# Substitutions in a nanobody directed at a bacterial cytochrome c

The target was a cytochrome c from Gammaproteobacteria, possibly one domain of a larger protein.

Target sequence: MGQPTASGGTRVVRLFSDPEMIARGARVYRENCARCHGERGEGAPNWRQRGPDGKWPPPPLNGTGHTWHHPLAALRMTIRKGTLAIGGSMPPWKDKLSDEDIDAVIAWFQSQWPDEVYQAWEGIEARARRRASGG

Starting nanobody sequence: DVQLVESGGGLVQPGGSLRLSCVASGFTFSDYEIGWVRQAPGKGLEWVSEIFNSRLIHYADSVKGRFAISRDNAKNTLYLQMNRLKPEDTAVYYCARGEIDRGYIEYAGQGTQVTVSS

Predicted structure:
């Protein structure tokens, strides 16, 4: 009985797979992000509800929230600008973190994502790139 | 234009079943997570379920084990199989796109009424 049980092959190679970049991201994350987003990117305990101040708490970055819905350009911009102007609770980071630090943090939290979440994000990213290159 | 059109609601006795459908148009359906929210009389919106694909499905605790979400991307259609219905499931059910588990609704349909009553 020759039924394939799963689409086979090596794991999808991730965009940010350099171990040194991921390690840098872990350090930047621990120093700057973990206090709000949790040591492992789990987000605030009540992240699905506005806090007493009317703002959205820090969401998960570990693949259990909605971060994977956003293409890379949006992830970068959200970190640079923060979310205060749109009702979130994150301050802007563009003057405190380099672009390399921001990409390293993204690399680190994406490394926490289960493969099925990363694969979904990869499709979203590919479609965003097609729209940007002139659809 | 993004459109979401729900159907399949109705009156059903407690313990009964219903299957809701939502036909999507105006966007590439398979690219998006989509799901169901509901609004009981006099209440705010309550997230019910969301699906991206067969490996990325989530349910609210109140419906887990009783409801099954699915999608047919070839037909641009989202489904919600509702089993063992309870009076507290009475609500208008909306098909919605967005970050719906935290109340960010980008698009929603007009809704379909589900009434669970003896």
């Amino acid at each position: 009985m020759g039924q394939p049980t799963a689409s086979g092959g090596t794991r999808v190679v991730r965009l940010f797979s350099d171990p040194e970049m991921i390690a840098r991201g872990a350090r930047v994350y621990r120093e700057n992000c973990a206090r709000c987003h949790g040591e492992r990117g789990e987000g605030a305990p009540n992240w699905r509800q506005r806090g007493p101040d009317g703002k959205w708490p820090p969401p998960p970055l570990n693949g259990t929230g909605h971060t994977w819905h956003h293409p890379l350009a949006a992830l970068r911009m959200t970190i640079r600008k923060g979310t205060l102007a749109i009702g979130g609770s994150m301050p802007p980071w563009k003057d405190k973190l380099s672009d390399e630090d921001i990409d390293a943090v993204i690399a680190w939290f994406q490394s926490q994502w289960p493969d099925e979440v990363y694969q979904a994000w990869e499709g979203i990213e590919a479609r965003a790139r097609r729209r940007a290159s002139g659809g | 234009d993004v459109q979401l059109v729900e159907s399949g609601g109705g009156l059903v006795q407690p313990g009964g079943s219903l299957r809701l459908s939502c036909v999507a148009s105006g966007f590439t359906f398979s690219d998006y997570e989509i799901g169901w929210v509901r609004q009981a009389p006099g209440k705010g919106l309550e997230w019910v379920s969301e699906i991206f694909n067969s490996r990325l499905i989530h349910y609210a605790d109140s419906v887990k084990g009783r409801f099954a979400i699915s999608r047919d991307n070839a037909k641009n259609t989202l489904y919600l199989q509702m089993n063992r219905l309870k009076p507290e499931d009475t609500a208008v059910y909306y098909c919605a796109r967005g970050e719906i588990d935290r109340g960010y609704i980008e698009y929603a349909g007009q809704g379909t009424q589900v009434t669970v009553s003896s």

The target's site combined helical residues, including W68, H69, E116, V117, A120 and R127, with loop residues such as R48, W56, H66 and H70. Numbering is sequential along each chain and follows no antibody convention. All structures and binding outcomes were computed predictions, and none was measured experimentally.

## Trial 1: G to S at position 98

Serine replaced the binder's G98, which had no persistent contact with the target. All told, the variant was predicted to bind more strongly than the starting design, and it became the incumbent, the best design so far and the basis for further substitutions.

S98 only grazed target H66 and H69, but the binder shifted. Its E50 gained a salt bridge to target R48 and a hydrogen bond to H66, and its W47 settled against R48 while its D101 left that residue. The benefit probably came from this repositioning.

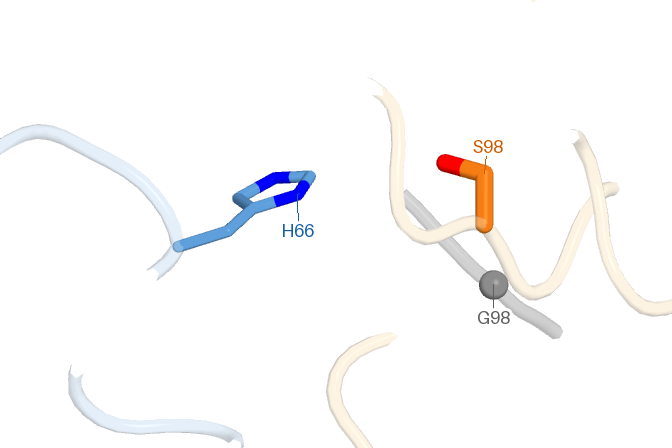
G to S at position 98 near target H66, with the old residue in gray, the new in orange and the target in blue. Here and below, any dashes link polar atoms that lie close in one sampled model; only those that persist from model to model count as bonds in the text.

## Trial 2: E to I at position 50, D to Y at 101, G to F at 103

Hydrophobic side chains replaced binder E50, the partner of target R48 and H66; D101, which lay against target W47, P59 and H66; and G103, which skimmed target R50, W56 and I86. In this variant, the binder's modelled hold was far weaker than the incumbent's.

No reliable bound arrangement emerged. Losing the E50 salt bridge was a plausible cause, but the substitutions could not be judged separately.

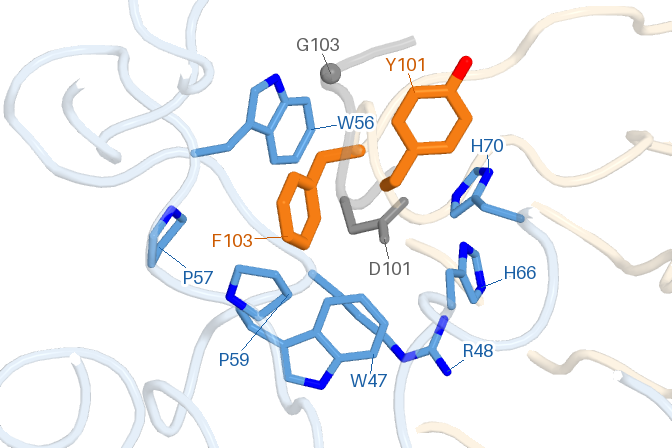
D to Y at position 101 and G to F at 103, overlaid on the earlier pose near target W56, P59 and H66.

## Trial 3: D to T at position 31, E to Q at 99, G to F at 103

Phenylalanine at 103 was combined with neutral replacements for binder D31, which formed a salt bridge with target R127, and E99, which hydrogen-bonded to target H69 and touched H70. Affinity was estimated to be lower than the incumbent's.

In a shifted pose, T31 touched R127 without the salt bridge, Q99 only brushed H70, and F103 met target H70, A74, L75 and T78. Binder R55 and L56 lost their packing against target E116 and W68, respectively. The new contacts apparently failed to offset these losses.

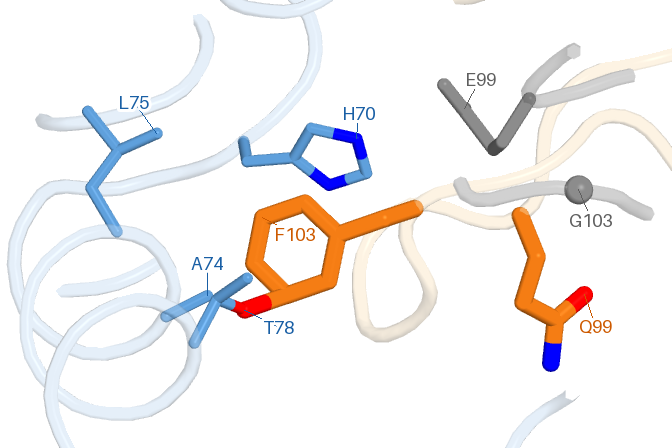
G to F at position 103 and E to Q at 99 near target H70, A74, L75 and T78, with the old binder superimposed.

## Trial 4: F to P at position 52, E to D at 99, G to F at 103

Proline replaced binder F52, which rested on target W68 and A120, while E99, beside target H69 and H70, was shortened and G103 again became phenylalanine. Predicted affinity fell sharply.

The variant could not be placed with confidence. Proline removes the aromatic ring and constrains the backbone, so it may have contributed.

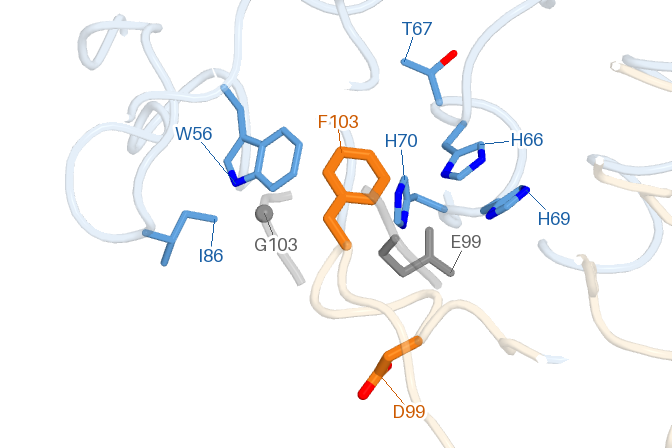
G to F at position 103 and E to D at 99, overlaid on the earlier pose near target W56, H69 and H70.

## Trial 5: E to F at position 33, E to L at 50, E to R at 99

Three binder glutamates were replaced: E33, which touched target W68 and hydrogen-bonded to H69; E50, which engaged target R48 and H66; and E99, beside target H69 and H70. With these substitutions, the complex was expected to be far less stable.

No dependable pose was found. Removing so much negative charge probably suited this arginine- and histidine-bearing surface poorly.

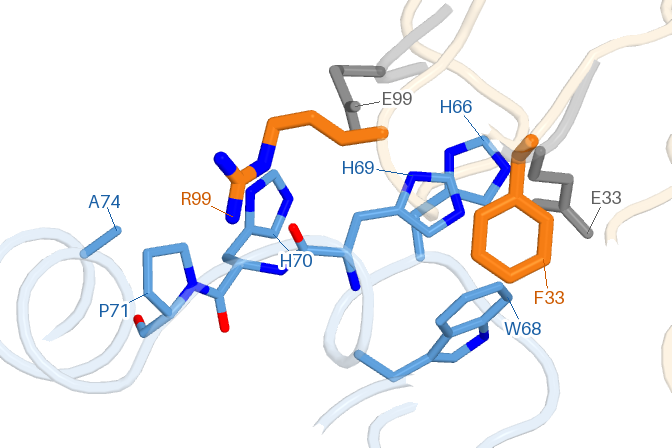
E to R at position 99 and E to F at 33, overlaid on the earlier pose near target W68, H69 and H70.

## Trial 6: L to F at position 56

Binder L56 sat against target W68, E116 and V117. Carrying phenylalanine there, the binder was predicted to be greatly impaired relative to the incumbent.

F56 kept those neighbours and added target A120, so lost contacts did not explain the result. The larger, rigid ring may have fitted the space badly.

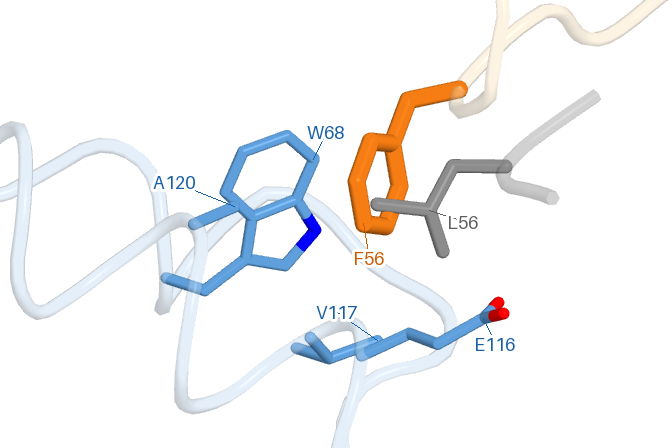
L to F at position 56 with target W68, E116, V117 and A120.

## Trial 7: I to G at position 100

Glycine replaced binder I100, which leaned on target R48 and W56. Overall, the variant was predicted to bind about as well as the incumbent, which was retained.

The G100 backbone hydrogen-bonded to target H66, and binder R55 and R102 reached target Q119 and W56, respectively, while binder E99 left H69 and H70. Gains and losses seemed to balance.

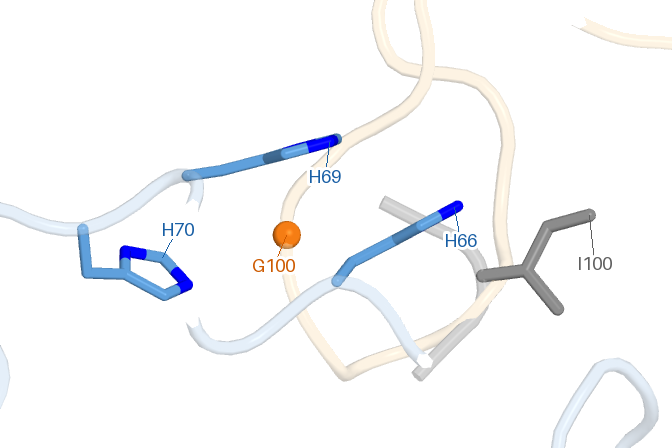
I to G at position 100 near target H66, H69 and H70, with the old binder superimposed.

## Trial 8: R to N at position 55

Asparagine replaced binder R55, which formed a salt bridge with target E116. The binder's computed hold on the target was weaker.

N55 still touched E116 but had no charge to pair with it, which likely explained the decline. Binder R102 also lost its packing against target T78.

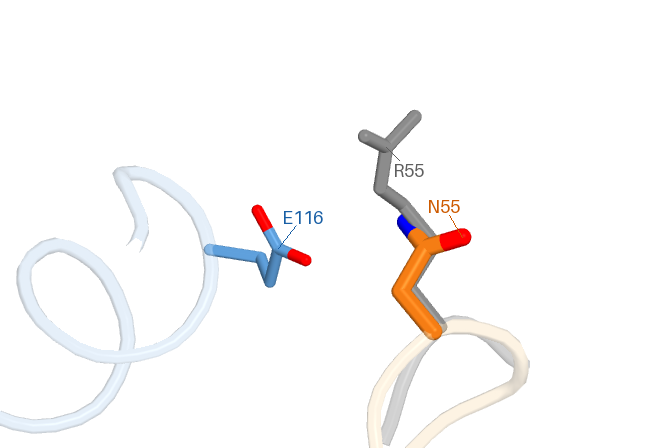
R to N at position 55 beside target E116.

## Trial 9: F to Y at position 52

This substitution added a hydroxyl to binder F52, the ring lying on target W68 and A120. Affinity was estimated to be close to that of the incumbent, which stayed in place.

Y52 kept both contacts, although binder R102 no longer packed against target T78. Either ring appeared adequate for this nonpolar patch.

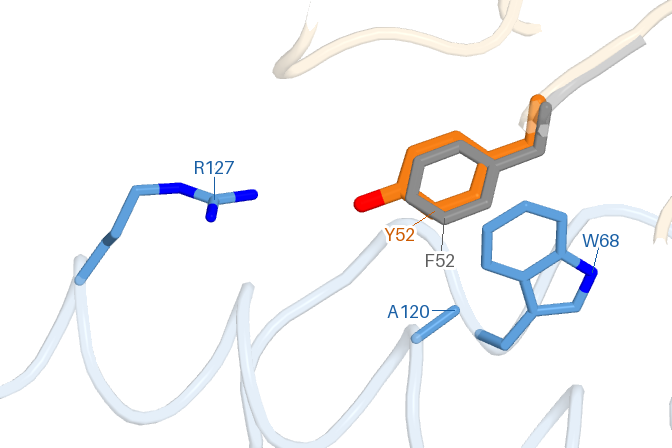
F to Y at position 52 with target W68, A120 and R127.

## Trial 10: E to L at position 33

Leucine replaced binder E33, which touched target W68 and H69 and hydrogen-bonded to the latter. Predicted affinity dropped steeply.

L33 touched both residues but could not form the hydrogen bond. The binder shifted, and its E99 lost H69 and H70, suggesting that E33 had been a polar anchor for which packing alone was no substitute.

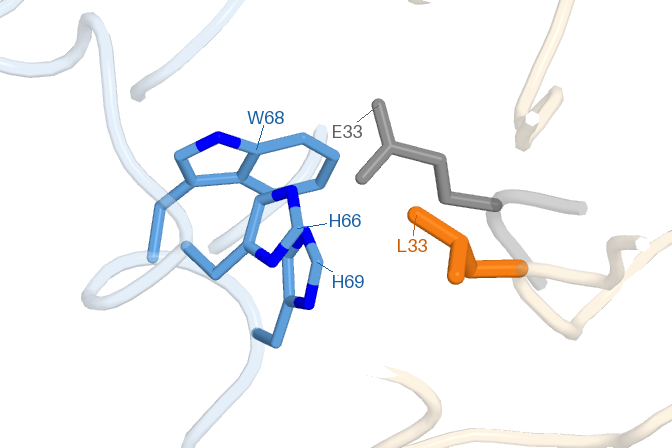
E to L at position 33 with target H66, W68 and H69.

## Trial 11: F to R at position 52, R to N at 102, G to L at 103

These substitutions removed binder F52 from target W68 and A120, shortened R102, which hydrogen-bonded to target H70 and T78, and enlarged the lightly engaged G103. Once the binder acquired them, the complex was expected to be much less stable.

Its geometry was uncertain. A charge facing the nonpolar patch may have been costly, though the other changes could also have been responsible.

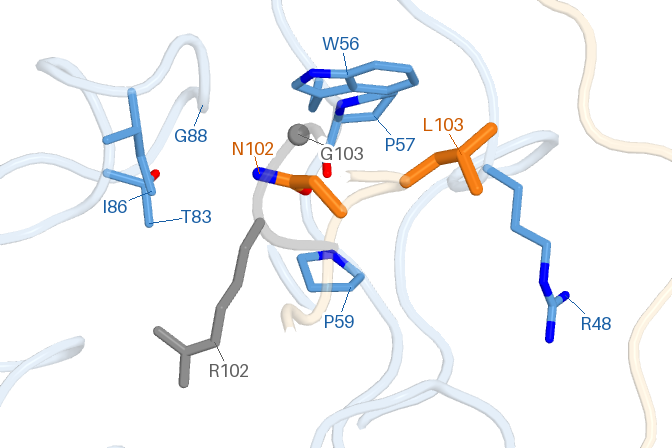
R to N at position 102 and G to L at 103 with target R48, W56, P59 and I86.

## Trial 12: F to Y at position 52, L to I at 56, H to R at 58

Binder F52 and L56, both against target W68, received similar side chains, while arginine replaced H58, which had no lasting contact. Carrying all three substitutions, the binder was improved in predicted binding and became the incumbent.

Y52 and I56 preserved their predecessors' contacts, and R58 lay against target T64, hydrogen-bonding to its backbone. As the pose shifted, binder R55 bonded to target Q119 and binder I100 met H70, while binder E99 left H69 and H70. Arginine's reach was a possible explanation, but this trial did not isolate it.

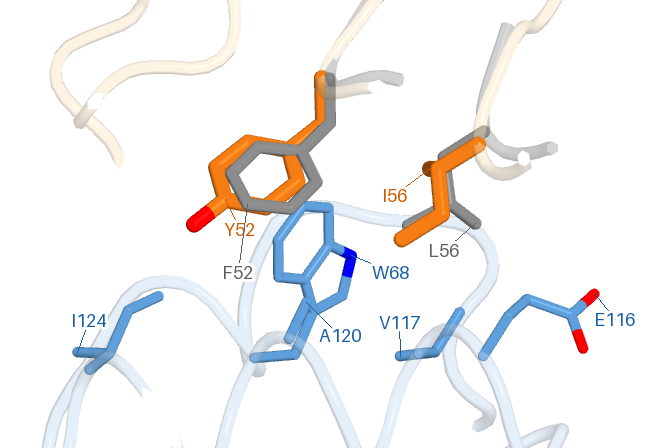
L to I at position 56 and F to Y at 52 with target W68, E116, V117 and A120.

## Trial 13: R to H at position 58

Binder R58, bonded to the backbone of target T64, reverted to histidine. All told, the variant was predicted to bind more weakly than the incumbent.

H58 lost T64 and merely grazed target R48. This isolated a contribution from arginine, presumably because its longer side chain could donate a hydrogen bond to the loop. R58 was kept.

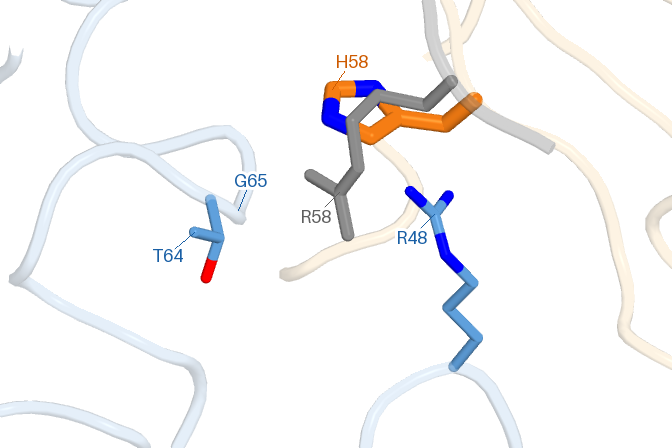
R to H at position 58 with target R48, T64 and G65.

## Trial 14: Y to I at position 52, R to H at 55, I to F at 100

The replaced binder residues were Y52, on target W68 and A120; R55, engaging target E116 and Q119; and I100, now against target H69 and H70. The variant's modelled hold was far weaker.

No trustworthy pose was obtained. Loss of the aromatic ring or the arginine might have mattered, as might the added bulk at 100.

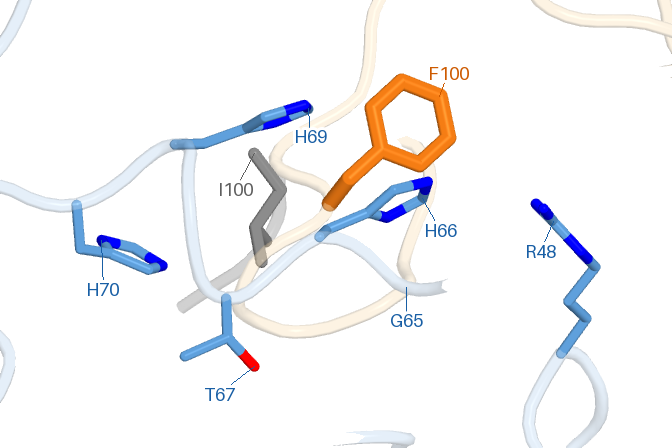
I to F at position 100, overlaid on the earlier pose near target H66, H69 and H70.

## Trial 15: T to I at position 28, I to D at 100

Isoleucine replaced binder T28, which made no consistent contact, and aspartate replaced I100, beside target H69 and H70. Affinity was estimated to be higher than the incumbent's, and both substitutions were kept.

I28 remained uninvolved, while the D100 backbone hydrogen-bonded to target H66. Glycine had made that bond in an earlier background without benefit, so the contacts did not fully explain the gain. An acid may have suited the nearby histidines, but neither substitution was tested alone.

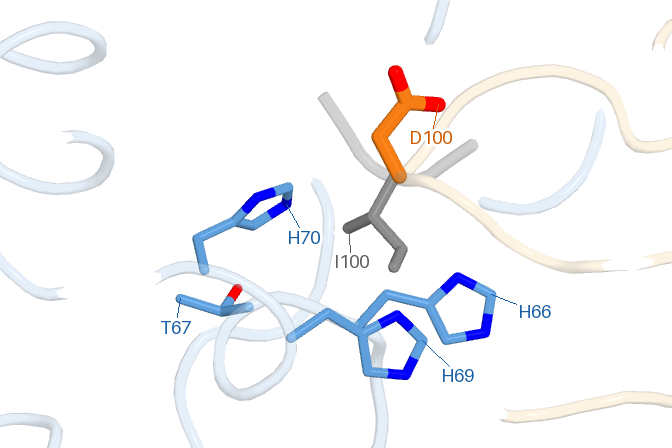
I to D at position 100 with target H66, T67, H69 and H70.

## The accumulated substitutions

The best design overall came from trial 15 and was predicted to bind far better than the starting nanobody. It carried T to I at position 28, F to Y at 52, L to I at 56, H to R at 58, G to S at 98 and I to D at 100.

Final sequence: DVQLVESGGGLVQPGGSLRLSCVASGFIFSDYEIGWVRQAPGKGLEWVSEIYNSRIIRYADSVKGRFAISRDNAKNTLYLQMNRLKPEDTAVYYCARSEDDRGYIEYAGQGTQVTVSS

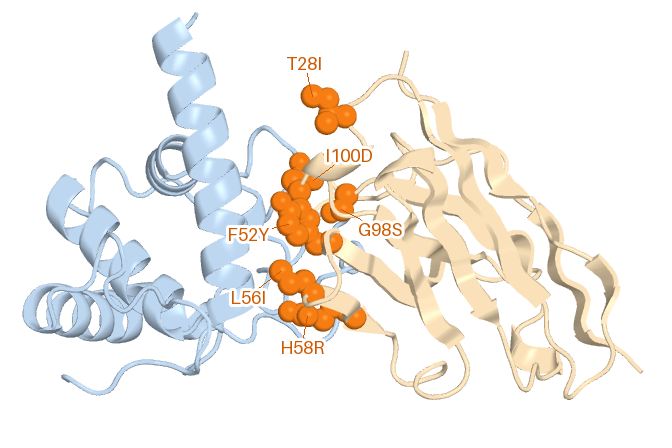
The final complex, with the target in pale blue, the binder in pale orange and the substituted side chains as orange spheres.

In this confidently modelled interface, the predictions favored a compact hydrophobic centre on target W68, with F or Y at binder position 52 and L or I at 56. Around it they favored matched polar partners: binder E33 for target H69, R55 for target E116 and Q119, and R58 for the target backbone at T64 or, in the final model, G63. Binder D31 and E50 paired with target R127 and R48, although neither was varied alone. Serine was preferred to glycine at 98, and aspartate at 100 was favored in company with I28.

The predictions argued against phenylalanine at 56, leucine at 33, and replacing the arginines at 55 and 58 with shorter, uncharged residues. Less specifically, they disfavored combinations that removed the aromatic ring at 52, stripped away several acids or added bulk at 103.